# Fitting a minibinder to a Halobacillus JAB1/MPN/MOV34 protein

The binder covers a helical face and neighboring loops of the target, a JAB1/MPN/MOV34 metalloenzyme domain-containing protein from Halobacillus. This surface mixes aromatic, aliphatic and charged side chains. All structures and binding effects here are computed predictions, and none has been measured.

Target sequence: MEWVEVRIAQQLYQQMVDHGYTSLPNEACGMASGKDGQIEQVWPLVNERPSPHRFFVSKSIVFSTLEAIEQSGQQVLAIYHTHPGTAPVPSSYDLQSHPDTKVKMLIISYKFTPPHSACYSVLSGRYVKHPFHIGDR

Starting minibinder, 75 residues: MEEIELTDEQIEEIVEVLEEAVRRLRSPDTALSVVAMHAAQSGYPEQAQLIRSIIRRDYFERGISAEELRRRLRR

Modelled complex:
């Protein structure tokens, strides 16, 4: 099912938002894992080359995070990152660096107060907005 | 214009990352994600989509050897 809605509880979504706030003016990034479109855990990562326009996570950290997700019986549902000052729309760098067509791209933009977010499916260097729901449950 | 070819050093790094990912992770999709992120972050983001495509189709789906993968990445 290519178009399974991505869902996240408000408390978990707020964890992503807070991570982005503490990283300003630089991009933050992380992973979201779960099952069947339901995000159940957020994995904030340290941007190892701080920048307002890009993020970098070492190979070692990526490996250990993905191992932990697999050991928890979950799958990576999305990779999130933040845009400190631009709209929540993928850059050309974001599209080129996105690793997998099954994993969604979540972008949280701080151009607005409160932040705006969007979720995308990325395929062959193009993107399409993907259904995304933030709810209490 | 044609794509910029990878150096031998870049190809070796990609294959080493791939082999480590396959050894440590259970899912080919997850291993591919590691390799694609490495390529983009290592200064050849324009080639990352092509590299991901070759590895998914040829290495994981068709089962070519790492040696054959090196030859295909030279293109």

Mutations are always in the binder. Each mutant is made from the working design, the best so far, and compared with it.

## The helical face around target F63

Do E to K at position 20, L to Y at 25, A to D at 48 and R to Y at 56 together raise binding?

Prediction: They don't; they lower it. The mutant has no reliable placement on the target. In the working design, binder E20 and L25 rest on target F63, binder R56 pairs with target D100, and binder A48 only grazes target Q96. Disturbed packing or the missing charge pair could be responsible.

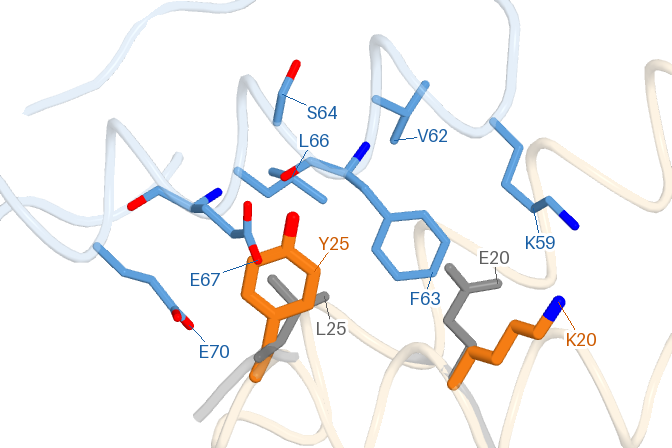
L to Y at 25 and E to K at 20, overlaid on the earlier pose near target F63, L66 and E67, with old side chains gray, new ones orange and target residues blue. Dashes in these pictures mark polar contacts in a single prediction; a bond that most other predictions lack is treated as absent in the text.

Does binding get worse or better with A to V at position 21 and E to R at 46?

Prediction: Worse, most likely. Binder A21 sits against target F63, while binder E46 hardly reaches target Q96. Branched valine may crowd the ring, but the mutant's pose is uncertain and the charge reversal could also contribute.

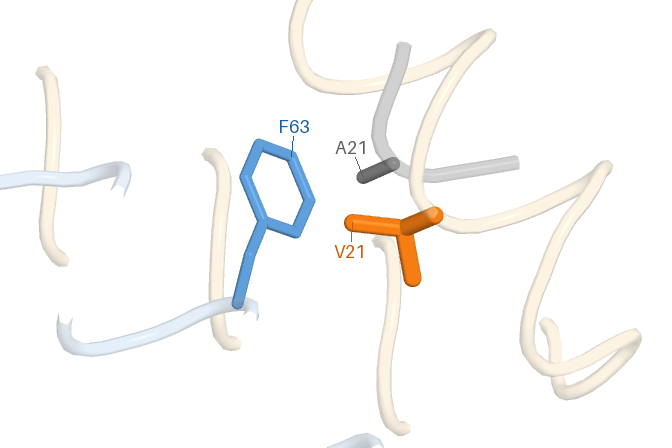
A to V at 21 beside target F63.

## The middle of the interface and its flanks

True or false: M to W at position 37 strengthens binding.

Prediction: True, binding improves. In the binder's second helix, M37 packs only on target V62, whereas tryptophan also reaches target M31, V57, I79 and P99. Its broad ring appears to fill a nonpolar pocket, outweighing some lost packing on target L66 and E67. W37 joins the working design.

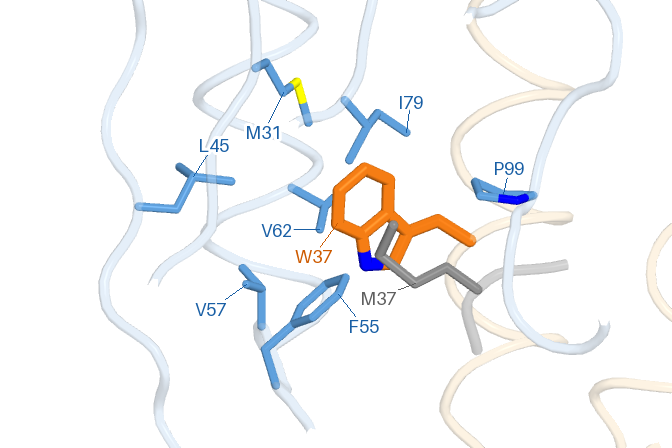
M to W at 37 among target M31, V57, V62, I79 and P99.

Is binding increased, decreased or unchanged by L to A at position 25, A to V at 40, E to Q at 46 and R to K at 52?

Prediction: Decreased sharply. No convincing complex emerges. Alanine offers less surface than binder L25 lays on target F63 and E67, and lysine may not reproduce binder R52's salt bridge to target D100. Valine also adds bulk beside target S97, so the cause remains open.

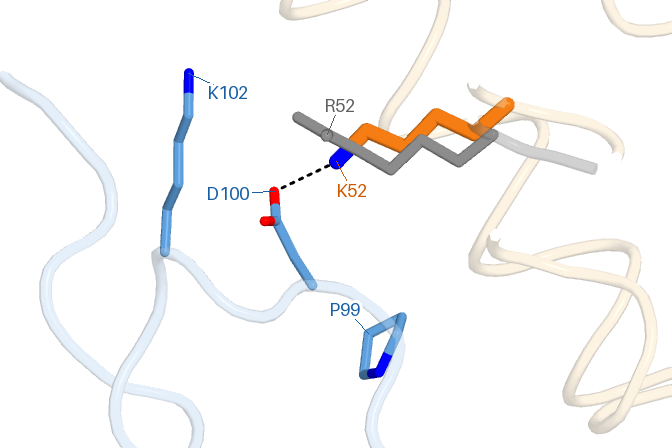
R to K at 52 near target P99, D100 and K102.

Do S to V at position 27, S to N at 33, V to K at 34 and A to G at 36 raise binding?

Prediction: They don't; binding falls. The original binder residues contact target E70, D100, F63 and P99, respectively, and the mutant cannot be placed with confidence. Lysine brings charge to a nonpolar contact and glycine can loosen a helix, though neither is tested alone.

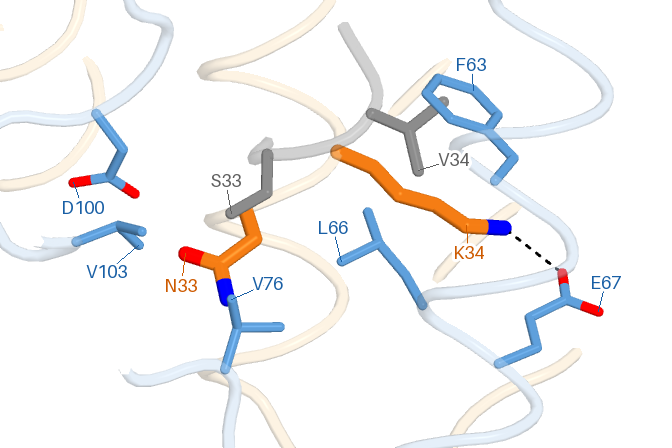
V to K at 34 and S to N at 33 near target F63, L66 and D100.

Is binding worse or better with P to A at position 45?

Prediction: Most likely neither. Both residues pack on target Q96 from the binder's third helix, suggesting that this contact does not need the proline ring. The working design keeps P45.

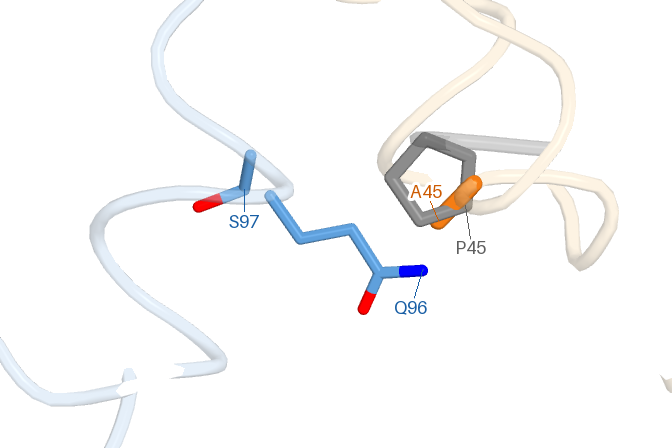
P to A at 45 beside target Q96 and S97.

True or false: A to E at position 21 strengthens binding.

Prediction: False; binding gets much weaker. Binder A21 packs on target F63, and glutamate leaves the model without a dependable pose. Together with the valine mutant, this suggests little room beside the ring, where burying a charge would add a further cost.

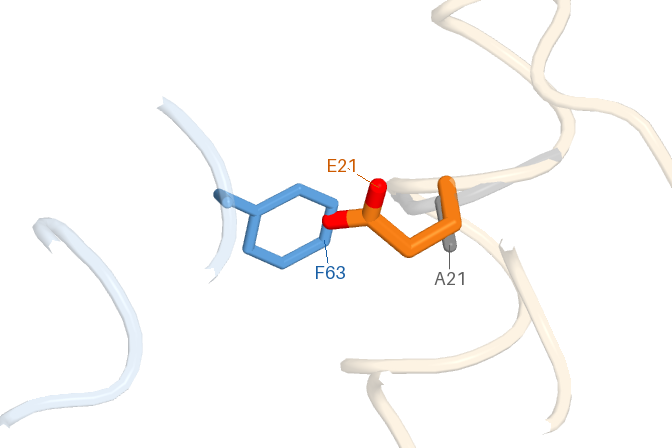
A to E at 21, overlaid on the earlier pose beside target F63.

## Along the binder's second helix

How would you classify binding after T to A at position 30: increased, decreased or unchanged?

Prediction: Increased. Binder T30 packs on target L66 and hydrogen-bonds to target E70, while alanine only brushes them. Binder L25 now packs on both, and binder R24 regains its packing on target E67. The smaller side chain may let these neighbors settle closer. A30 is carried forward.

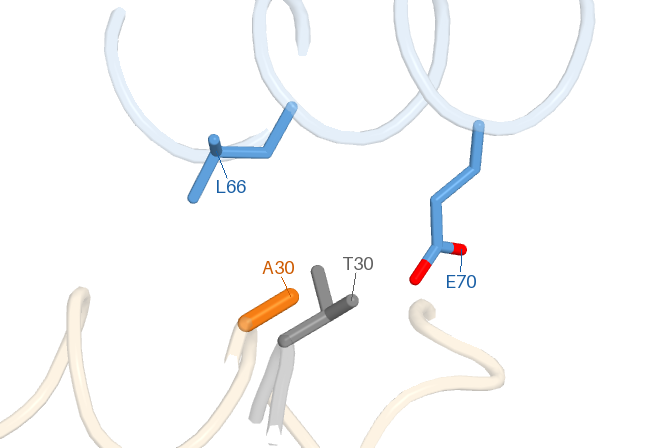
T to A at 30 near target L66 and E70.

Does S to L at position 33 raise binding?

Prediction: It does, by a large margin. Binder S33 hydrogen-bonds to target D100; leucine instead packs on target L66, V76 and P99. Covering this nonpolar patch is probably worth more than a hydrogen bond that competes with water. L33 is kept.

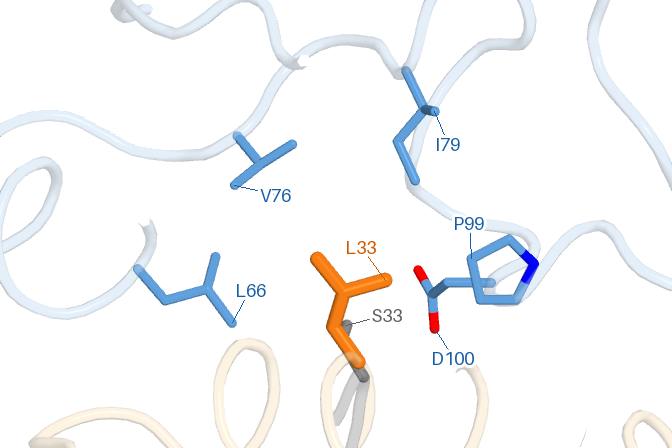
S to L at 33 among target L66, V76, P99 and D100.

Does binding get worse or better with E to S at position 20 and Q to A at 41?

Prediction: Much worse, most likely. Serine nearly loses binder E20's contact with target F63. Alanine still touches target F56 but cannot make binder Q41's hydrogen bond to the backbone of target V57. Binder D29's salt bridge to target K102 also disappears. Either shortened side chain may be to blame.

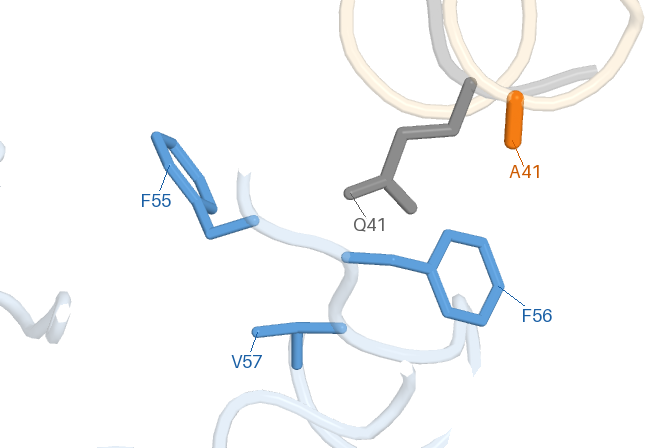
Q to A at 41 beside target F55, F56 and V57.

True or false: V to A at position 34, H to L at 38, Y to L at 44 and L to G at 50 together strengthen binding.

Prediction: True, binding improves. Binder A34 maintains the contact with target F63, and binder L38 packs on target K59, which histidine scarcely touches. Leucine may suit the lysine's hydrocarbon stem, although binder V17 loses its contact there. Positions 44 and 50 make no lasting target contact. All four mutations are kept, with no way to divide the credit.

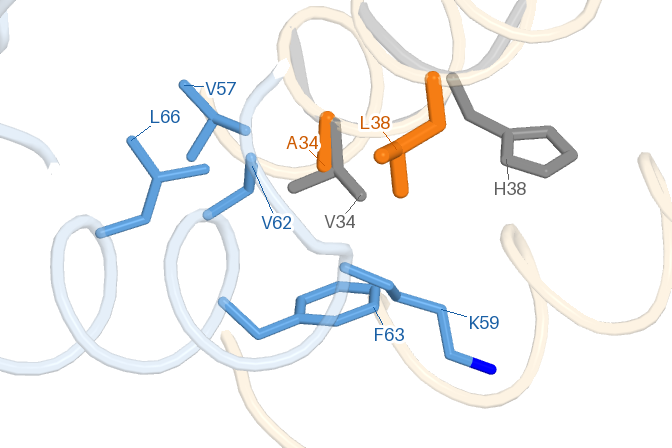
V to A at 34 and H to L at 38 near target K59, V62 and F63.

## The binder loop beside target E70

Is binding increased, decreased or unchanged by L to M at position 25?

Prediction: Decreased. Binder L25 spans target F63, L66, E67 and E70, while methionine keeps only F63 and L66. Both are nonpolar, so leucine's advantage probably lies in its branched shape.

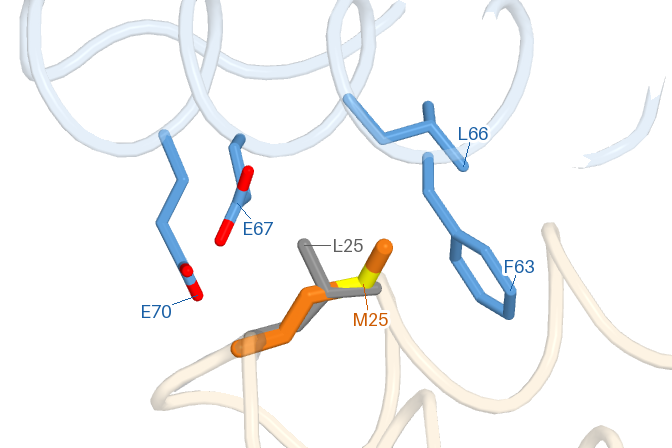
L to M at 25 against target F63, L66, E67 and E70.

Do L to I at position 25 and R to F at 26 raise binding?

Prediction: They don't; they weaken it. Binder I25 merely skims target E70. Binder F26 takes over the packing on target F63, L66 and E67, but R26's hydrogen bonds with target E70 vanish. Binder A21 also leaves target F63, and binder E20 loses a salt bridge to target K59. The loop seems to rearrange at its neighbors' expense.

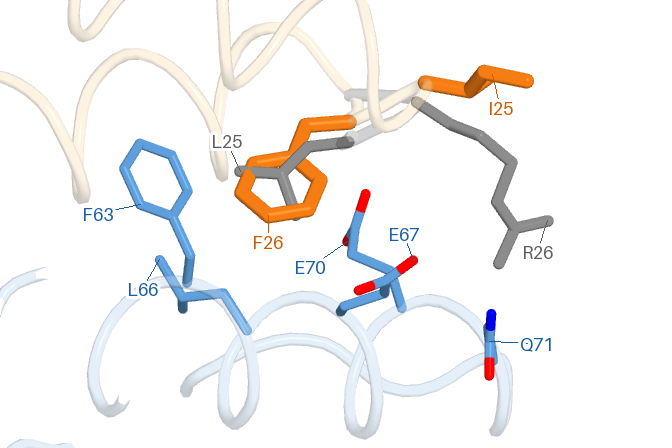
R to F at 26 and L to I at 25 near target F63, L66, E67 and E70.

## The rim at target Q96 and S97

Is binding worse or better with P to T at position 45?

Prediction: Most likely neither. Threonine keeps binder P45's packing on target Q96 and S97 and adds target Y93, without a clear benefit. This rim seems to tolerate different small residues, and proline stays.

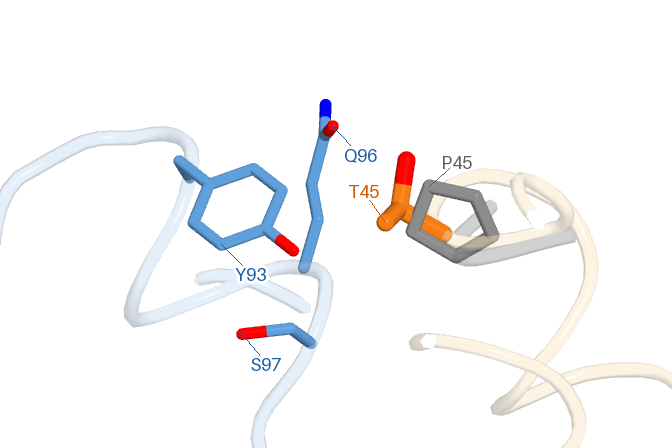
P to T at 45 beside target Y93, Q96 and S97.

True or false: I to L at position 4 with P to A at 45 strengthens binding.

Prediction: True, binding improves. Binder position 4 has no steady target contact either way, and alanine touches target Q96 and S97 just as proline does. The contacts do not explain the gain. P to A alone is neutral in an earlier design, so position 4 or the changed surroundings may matter. Both mutations are carried forward.

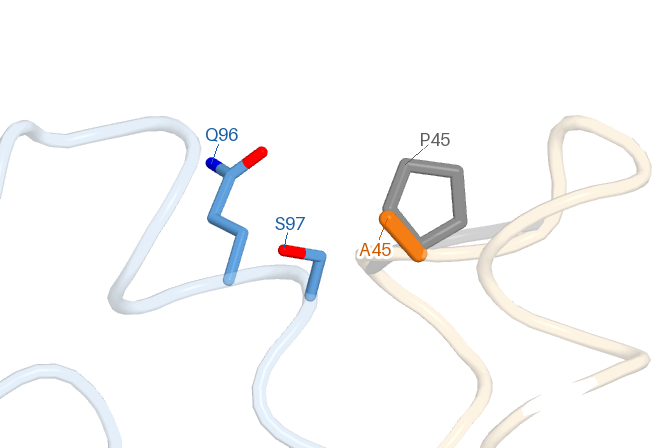
P to A at 45 near target Q96 and S97.

How would you classify binding after R to Y at position 24, L to K at 25, A to L at 40 and A to L at 45?

Prediction: Greatly decreased. The model finds no trustworthy arrangement. Tyrosine cannot replace binder R24's salt bridge to target E67, lysine puts charge at binder L25's packing site, and the leucines may crowd target Q96 and S97. Their separate effects are unknown.

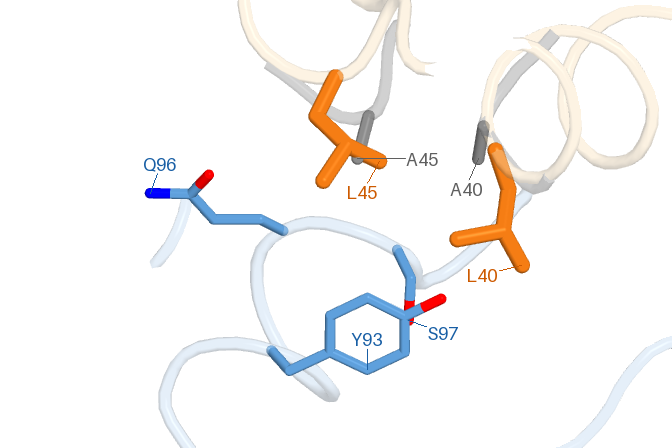
A to L at 45 and at 40 near target Y93, Q96 and S97.

## What this target wants from a binder

The best design combines L4, A30, L33, A34, W37, L38, L44, A45 and G50. It is predicted to bind far better than the start, with a confidently modelled interface.

Final sequence: MEELELTDEQIEEIVEVLEEAVRRLRSPDAALLAVAWLAAQSGLAEQAQGIRSIIRRDYFERGISAEELRRRLRR

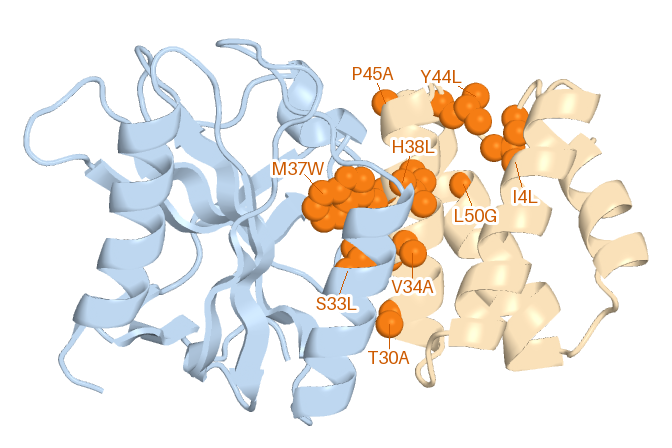
The final complex, with the target pale blue, the binder pale orange and side chains that differ from the start as orange spheres.

The predictions favor a nonpolar center: a large aromatic at binder position 37, in the pocket lined by target M31, V57, V62 and I79, and leucine at 33 against target L66, V76 and P99. Along the target helix, they favor leucine at binder position 25 and small alanines at 21 and 30. Binder A34 and L38 fit here too, though their support comes from a combined mutant.

Around that center, the favored design retains polar links from binder to target: E20 to K59, R24 to E67, R26 and S27 to E70, D29 to K102, Q41 to the V57 backbone and R52 to D100. None is tested alone. Binder position 45 accepts several small residues.

The predictions argue against bulk or charge at binder position 21, against replacing L25 even with a similar nonpolar residue, and against shortening E20 and Q41 together.